Q: A phenylalanine stands out on a helix of our target, an Abi family protein from Mycobacteriales. How does the starting minibinder meet it?

Target: MTRPLKSWLSIEDQIQQLADRGMQIPDHAQAEHALATIGYYRLSGYWYPYREPDPSDPYRRLDTFLPGTDFSEVIDLYDFDRALKTQVLHGIERVEVAFRSRIGYLIGKHGALAHTDPTRFRSTFDHAKWWGTAQRRINRARGRDETVDHHDKYYGGDIPIWVLTDLACPR

Starting binder: MSFSSLSKKERVEFVKEILKLLLKFLKKYGRDPDLPEIVQKILDEDDEEEAKELIRELLKHPELQKYLSADIIIFIIVIIR

Predicted complex (target, then binder):
């Protein structure tokens, strides 16, 4: 019988911790199965958006969950993400060479421009900053780039939201 | 069939298939009252260029990142160029 070498919570203790933090868990057997098969760390990436924002630090979230957060919704989000990635995987594999070459070209070209603003280049999420650069390059080939005009509206100190606002925020 | 051989119309239709899955999830959980309508409007748009513009507006929605990973968002932007 193997004992944890680290302070590792049992699945039952993980469920209790999530419930104590405000996660609704109406189907205990579902939660046990998901934690055992998917794992705590992987699932935590899917419940992270449901954690309450930390009012004192825009880059953090509290350990407690937003009211109404339900474990079954988190599992459905995980399954939804897997279904999307499975359907897209063949398309991504076929375009991978072109995508990597185009993104590498855009990053290399914008490196000359990004050197003038190192604070933006050193954002918390390099992937998201790189994507903002790729988006501007794609839009510039079309003659319009409105992403730059929205930087100040959403540059309120929440780097993840700021990057996603550049890509996904209609306002 | 390789991805590079897809027409502009076929690329938009592929994104619409992704959005149908998103719409199904959004209808089940109902927390974002405007997201399902935005997605439905895209699905109903027959004009390729109007659909692309609506997709670009969807990608700016502040709650979209809750549902779509960065990899999926990147894929959508690349495919609808």
């Amino acid at each position: 019988m193997t004992r944890p070498l680290k302070s590792w919570l049992s699945i039952e203790d993980q469920i209790q911790q999530l419930a104590d933090r405000g996660m609704q868990i109406p189907d205990h057997a579902q939660a046990e199965h998901a934690l055992a098969t998917i794992g705590y760390y992987r699932l935590s990436g899917y419940w992270y958006p449901y954690r309450e924002p930390d009012p004192s630090d825009p880059y953090r979230r509290l350990d407690t969950f937003l009211p109404g957060t339900d474990f079954s919704e988190v599992i459905d989000l995980y399954d939804f993400d897997r279904a999307l990635k499975t359907q897209v995987l063949h398309g991504i594999e076929r375009v991978e060479v072109a995508f990597r070459s185009r993104i590498g070209y855009l990053i290399g070209k914008h490196g000359a421009l990004a050197h003038t603003d190192p604070t933006r280049f050193r954002s918390t999420f390099d992937h998201a900053k790189w994507w903002g650069t790729a988006q501007r390059r794609i839009n510039r080939a079309r003659g319009r780039d409105e992403t730059v005009d929205h930087h100040d509206k959403y540059y309120g100190g929440d780097i993840p939201i700021w990057v996603l606002t550049d890509l996904a925020c209609p306002r | 069939m390789s991805f590079s051989s897809l027409s502009k119309k076929e690329r938009v239709e592929f994104v619409k298939e992704i959005l149908k899955l998103l719409l199904k999830f959004l209808k089940k959980y109902g927390r974002d009252p405007d997201l399902p309508e935005i997605v439905q409007k895209i699905l109903d748009e027959d004009d390729e260029e109007e659909a692309k513009e609506l997709i670009r507006e969807l990608l700016k929605h502040p709650e979209l990142q809750k549902y779509l990973s960065a990899d999926i968002i990147i894929f959508i932007i690349v495919i609808i160029r």

A: That is the target's Phe80, covered by the binder's Leu21, Leu22, Phe25 and Leu68. The site runs from acidic Glu73 and Asp76, past Leu84 and Val88, to Val95 and Phe99. Every structure here is modelled, and each effect on binding comes from calculation rather than experiment. Swaps are always in the binder, and the partners they touch are the target's.

Q: What comes of phenylalanine 25 to tyrosine, aspartate 32 to alanine and phenylalanine 75 to tyrosine?

A: Phe25 rests against the target's Asp76, Leu77 and Phe80, and Phe75 against Val88 and Ile92, while Asp32 has no regular partner. Computed binding goes down. The mutant cannot be placed reliably, so no contact explains the loss.

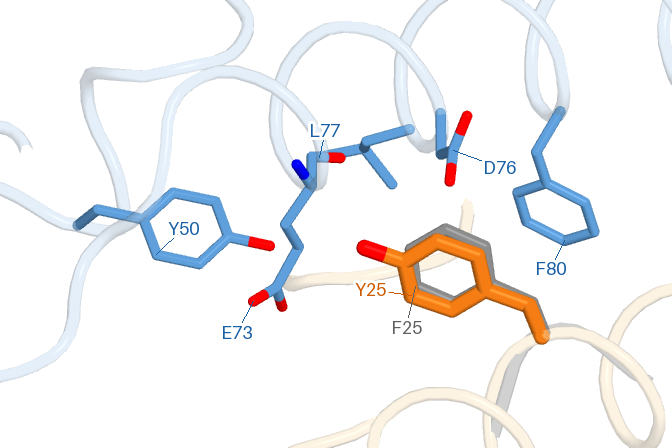
Phenylalanine 25 to tyrosine is overlaid on the earlier pose near target Asp76, Leu77 and Phe80, with the old side chain gray, the new orange and the target's residues blue. The close-ups each come from a single predicted structure, whose polar contacts are dashed; the text counts only contacts that most of the models share.

Q: And phenylalanine 25 to asparagine, alone?

A: This removes the same ring from the target's Asp76, Leu77 and Phe80, and is predicted to be deleterious. The pose is uncertain, but a small polar amide probably covers that hydrophobic patch poorly. The start remains the running best.

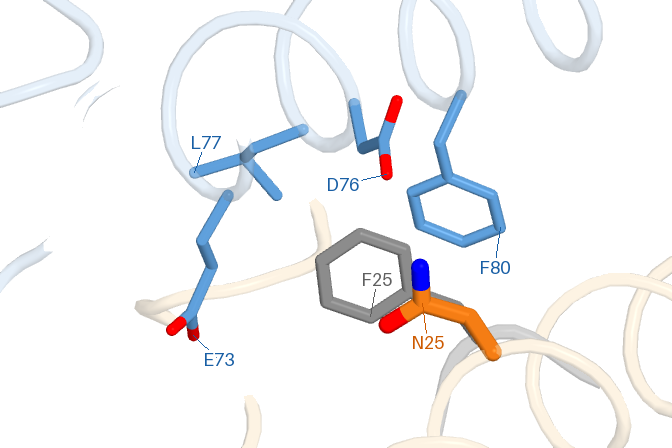
Phenylalanine 25 to asparagine is overlaid on the earlier pose beside target Leu77 and Phe80.

Q: What about serine 2 to aspartate, serine 5 to valine and phenylalanine 14 to glutamate?

A: In the opening loop, Ser2 grazes the target's Arg94 and Ser5 has no lasting contact. Phe14, on helix 1, lies against Val88. Computed binding goes up, making this the running best. In a shifted pose, Asp2 brushes Val95, Val5 covers Val95, Ala98 and Phe99, and the binder's Glu14 and Glu10 form salt bridges with Arg94. Both charge pairing and nonpolar cover may contribute.

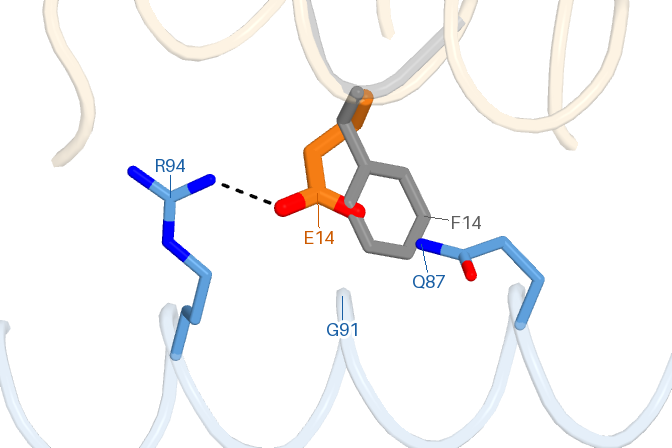
Phenylalanine 14 to glutamate appears in the new pose with target Gln87, Gly91 and Arg94.

Q: From there, leucine 21 to glutamine, tyrosine 29 to tryptophan and tyrosine 67 to phenylalanine?

A: Leu21 sits on the target's Phe80, Ala83 and Leu84. Tyr29 meets Glu73 and hydrogen-bonds to Asp76, while Tyr67 skims Leu77 and Phe80. The swaps are predicted to weaken binding. Gln21 keeps only Leu84, Trp29 reaches Tyr50 but lacks the hydrogen bond, and Phe67 stays peripheral. Either the reduced packing or the missing bond could be responsible.

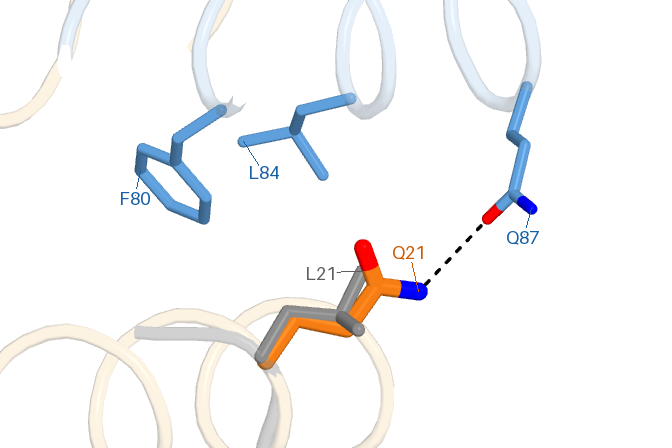
Leucine 21 to glutamine is shown in the new pose with target Phe80, Leu84 and Gln87.

Q: How about leucine 6 to isoleucine, isoleucine 18 to phenylalanine and leucine 22 to phenylalanine?

A: These touch the target's Val95, Leu84 and Phe80, respectively. Computed binding drops. All keep those partners, and Phe18 adds Gln87 and Val88, but the binder moves and its Met1, Phe3 and Val5 leave Val95. Extra bulk along the helix may displace the loop.

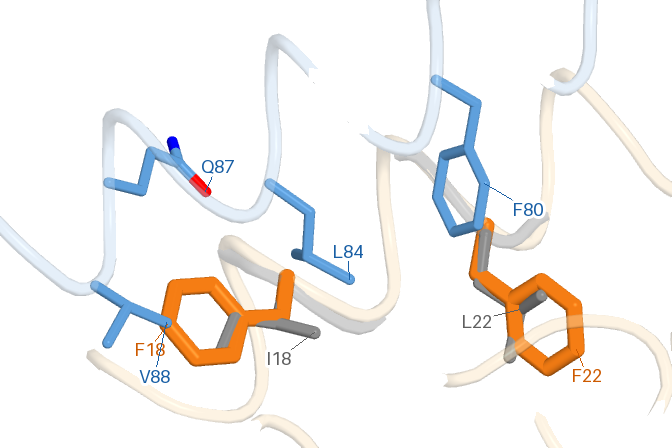
Isoleucine 18 and leucine 22, each changed to phenylalanine, appear with target Phe80, Leu84 and Val88.

Q: What of aspartate 2 to isoleucine, phenylalanine 25 to tyrosine and arginine 31 to lysine?

A: Asp2 hardly reaches the target's Val95, Phe25 contacts Asp76, Leu77 and Phe80, and Arg31 pairs with Glu73. This mutant is predicted to strengthen binding and becomes the running best. Ile2 settles onto Val95, Tyr25 keeps Leu77 and Phe80, and Lys31 has no stable partner. A nonpolar neighbor plausibly suits Val95 better than a carboxylate, though that swap is not isolated.

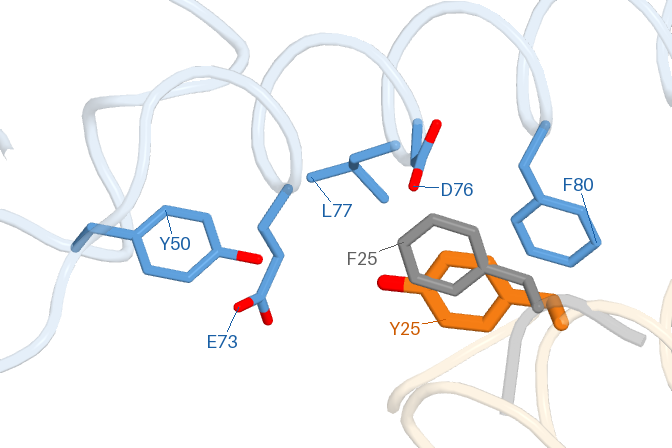
Phenylalanine 25 to tyrosine is drawn with target Asp76, Leu77 and Phe80.

Q: And leucine 6 to glutamate, isoleucine 72 to lysine and phenylalanine 75 to methionine?

A: Leu6 leans on the target's Arg94 and Val95. On helix 4, Ile72 touches Leu84 and Phe75 touches Val88. Computed binding falls sharply. Met75 adds Ile92, and Lys72 pairs with Asp81 but lies near the positive Lys85. Glu6 only grazes Arg94, and the binder's Ile2 and Val5 lose Val95. Repulsion and lost loop packing probably outweigh the gains.

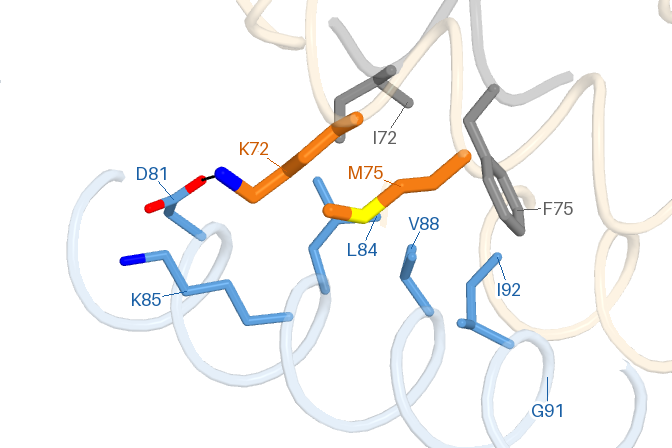
Isoleucine 72 to lysine and phenylalanine 75 to methionine appear with target Asp81, Lys85, Val88 and Ile92.

Q: What happens with glutamate 14 to asparagine, lysine 28 to valine and tyrosine 67 to aspartate?

A: Glu14 lies over the target's Gly91 and pairs with Arg94, Lys28 pairs with Asp76, and Tyr67 brushes Phe80 and Leu84. The combination is predicted to be strongly deleterious. No dependable pose emerges, so blaming the removal of salt bridges at both ends of the site is only an inference.

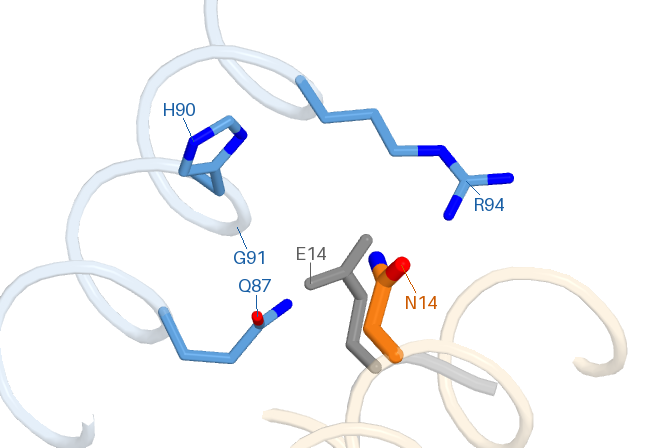
Glutamate 14 to asparagine is overlaid on the earlier pose near target Gly91 and Arg94.

Q: What about leucine 21 to methionine, tyrosine 29 to lysine and phenylalanine 75 to tyrosine?

A: Leu21 contacts the target's Ala83 and Leu84, Tyr29 meets Glu73 and Asp76, and Phe75 meets Val88. The set is predicted to be neutral and is not kept. Met21 adds Gln87, Lys29 forms a salt bridge with Asp76, and Tyr75 holds Val88. As the pose shifts, the binder's Leu6 and Glu10 lose their packing against Arg94, perhaps cancelling the gains.

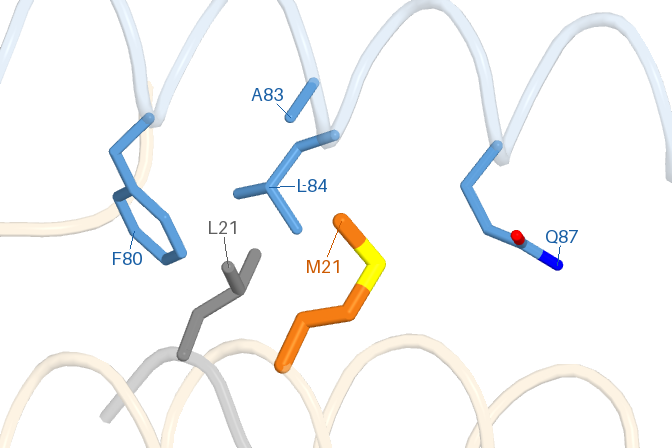
Leucine 21 to methionine is shown with target Ala83, Leu84 and Gln87.

Q: Suppose leucine 21 to methionine comes with valine 5 to isoleucine and lysine 24 to aspartate?

A: Leu21 again starts on the target's Ala83 and Leu84, Val5 spans Val95, Ala98 and Phe99, and Lys24 makes no consistent contact. Computed binding goes down. Met21 adds Gln87 and Asp24 finds no partner, while Ile5 loses Val95 and packing around Arg94 thins. The loop may fit less well, although the charge reversal could also matter.

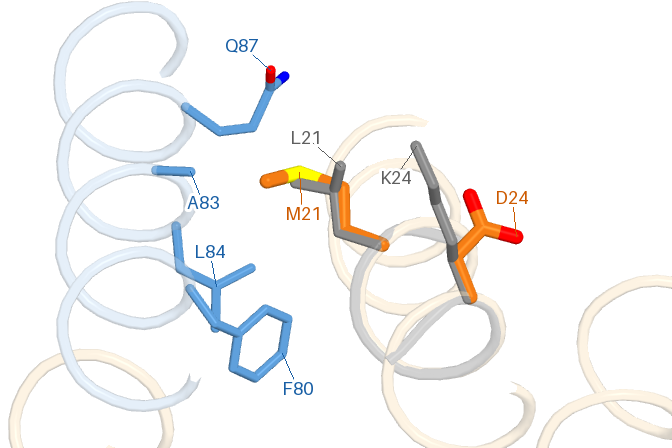
Leucine 21 to methionine and lysine 24 to aspartate appear with target Phe80, Ala83, Leu84 and Gln87.

Q: And isoleucine 2, glutamate 10 and glutamate 14, each to glutamine?

A: Ile2 covers the target's Val95, and both glutamates pair with Arg94. These swaps are predicted to weaken binding greatly. Gln2 merely skims Trp130 and Gln10 hardly reaches Arg94, though Gln14 hydrogen-bonds to Arg94 and the Gln87 backbone. Glutamine has nearly glutamate's shape without its charge, which suggests that charge matters here, but losing Ile2 may share the blame.

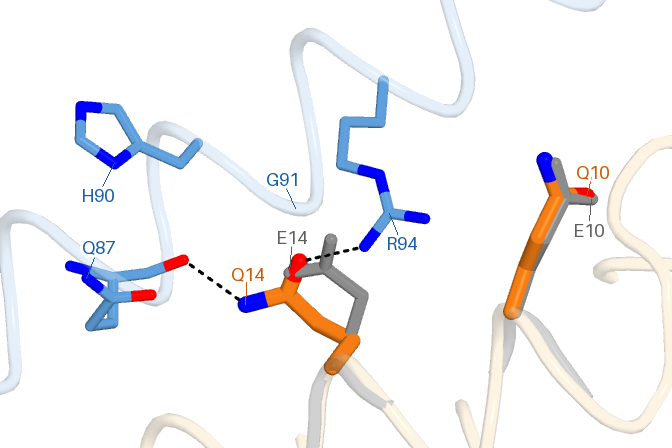
Glutamates 10 and 14, each changed to glutamine, appear with target Gln87, Gly91 and Arg94.

Q: What if glutamate 14 to glutamine joins isoleucine 18 to valine and leucine 21 to phenylalanine?

A: Glu14 engages the target's Gly91 and Arg94, Ile18 touches Gln87, and Leu21 touches Ala83 and Leu84. Computed binding drops steeply. In an altered pose, Val18 meets Leu84 and Phe21 spreads over Phe80, Leu84 and Gln87, but Gln14 only brushes Gly91 and the binder's Val5 leaves Val95 and Phe99. Central packing apparently cannot replace the salt bridge and loop contacts.

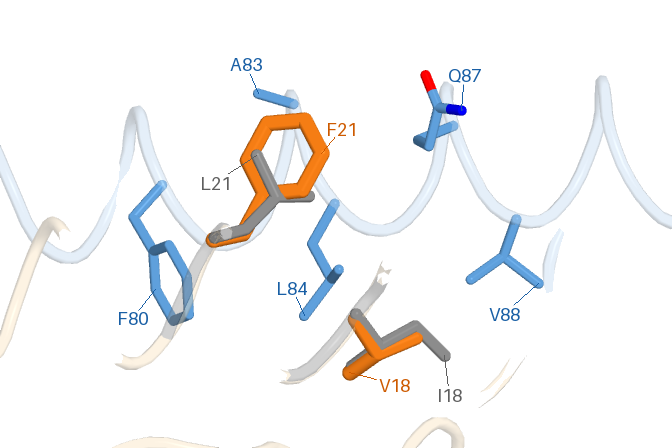
Leucine 21 to phenylalanine and isoleucine 18 to valine are drawn with target Phe80, Leu84 and Gln87.

Q: How do valine 5 to serine, leucine 21 to lysine and tyrosine 25 to leucine fare?

A: Val5 covers the target's Val95, Ala98 and Phe99, Leu21 covers Ala83 and Leu84, and Tyr25 covers Leu77 and Phe80. The mutant is predicted to be highly deleterious. Ser5 just grazes Ala98, Lys21 lies on Phe80 and Leu84, and Leu25 trades Leu77 for Asp76. A hydroxyl and a charged side chain probably suit these oily surfaces poorly.

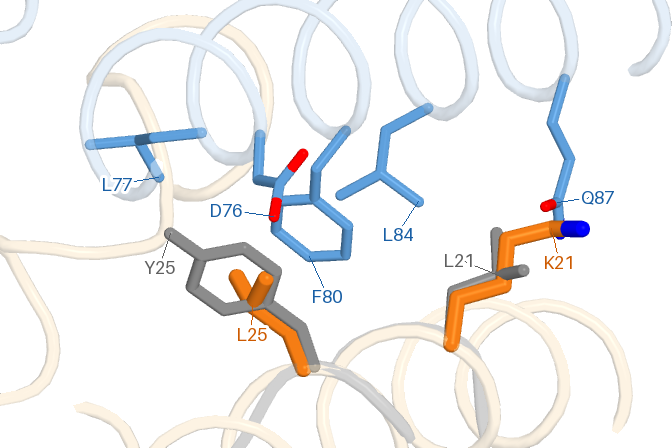
Leucine 21 to lysine and tyrosine 25 to leucine appear with target Leu77, Phe80 and Leu84.

Q: And tyrosine 25 to phenylalanine, tyrosine 29 to lysine and phenylalanine 75 to tyrosine?

A: Tyr25 touches the target's Leu77 and Phe80, Tyr29 meets Glu73 and Asp76, and Phe75 meets Val88. Computed binding declines. Phe25 adds Asp76, Lys29 pairs with it, and Tyr75 stays on Val88. The binder's Leu6 and Glu10 lose packing against Arg94, but that also happens in the neutral mutant, so the contacts do not fully explain this result.

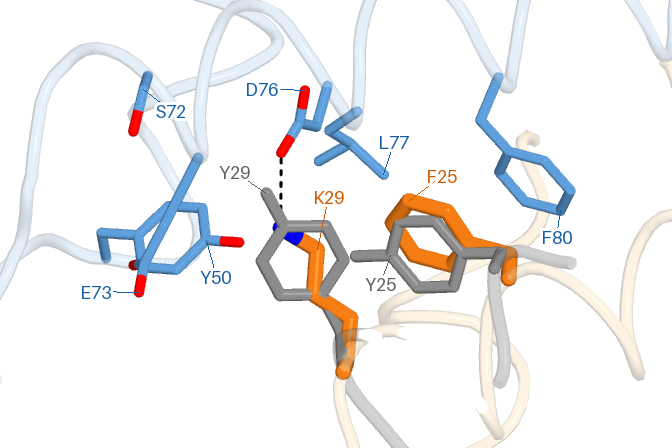
Tyrosine 25 to phenylalanine and tyrosine 29 to lysine are shown with target Glu73, Asp76 and Phe80.

Q: What about phenylalanine 3 to leucine, leucine 6 to serine and tyrosine 25 to isoleucine?

A: Phe3 and Leu6 share the target's Val95, Leu6 also meets Arg94, and Tyr25 rests on Leu77 and Phe80. The swaps are predicted to weaken binding severely. The binder's placement is unresolved, though smaller side chains plausibly leave both patches poorly covered.

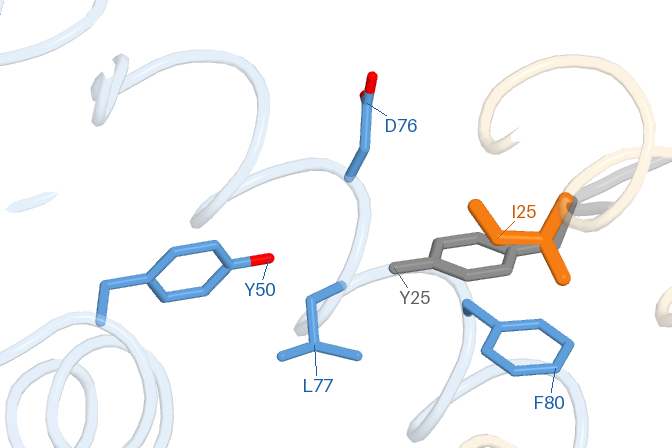
Tyrosine 25 to isoleucine is overlaid on the earlier pose beside target Leu77 and Phe80.

Q: And phenylalanine 75 to tyrosine by itself?

A: Phe75 sits against the target's Val88. The swap is predicted to be beneficial and is kept. Tyr75 touches the same residue, so the contacts offer no explanation, though a hydroxyl might suit a partly exposed position. Earlier mutants carrying this swap show no predicted gain, so companion swaps may mask a useful one.

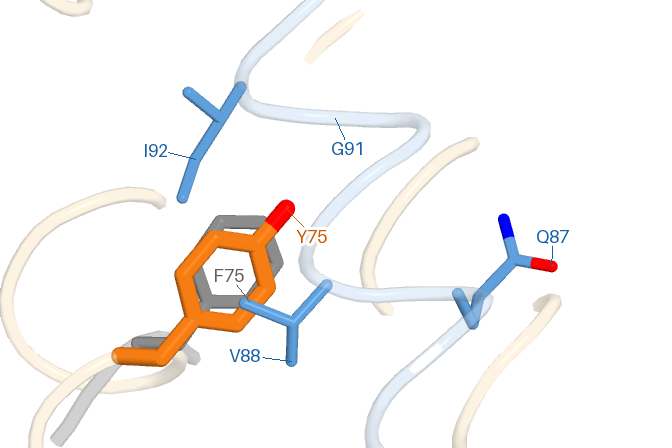
Phenylalanine 75 to tyrosine is drawn with target Gln87, Val88 and Ile92.

Q: Which design is best overall?

A: This one, with computed binding far above the start. It carries Ile2, Val5, Glu14, Tyr25, Lys31 and Tyr75.

Final binder: MIFSVLSKKERVEEVKEILKLLLKYLKKYGKDPDLPEIVQKILDEDDEEEAKELIRELLKHPELQKYLSADIIIYIIVIIR

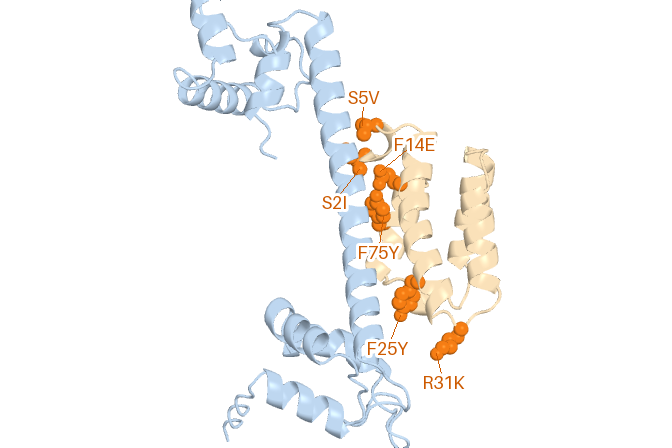
The final complex shows the target in pale blue and the binder in pale orange, with side chains that differ from the start as orange spheres.

Q: So what does this target want from a binder?

A: The predictions favor a hydrophobic stripe with charge pairs toward each end. The target's Arg94 takes carboxylates from the binder's Glu10, Glu13 and Glu14, while nonpolar binder residues 2, 3, 5 and 6 gather around the neighboring Val95. Centrally, the binder's Leu21, Leu68 and Ile72 cover the target's Leu84, an aromatic ring at binder position 25 suits Leu77 and Phe80, and tyrosine at 75 suits Val88. The binder's Lys28 and Tyr29 hold the target's Asp76.

Although most swaps come in groups, the predictions argue against neutralizing the glutamates, putting polar residues at binder positions 5, 6 or 21, losing the ring at 25, or adding central bulk that draws the loop away from the target's Val95.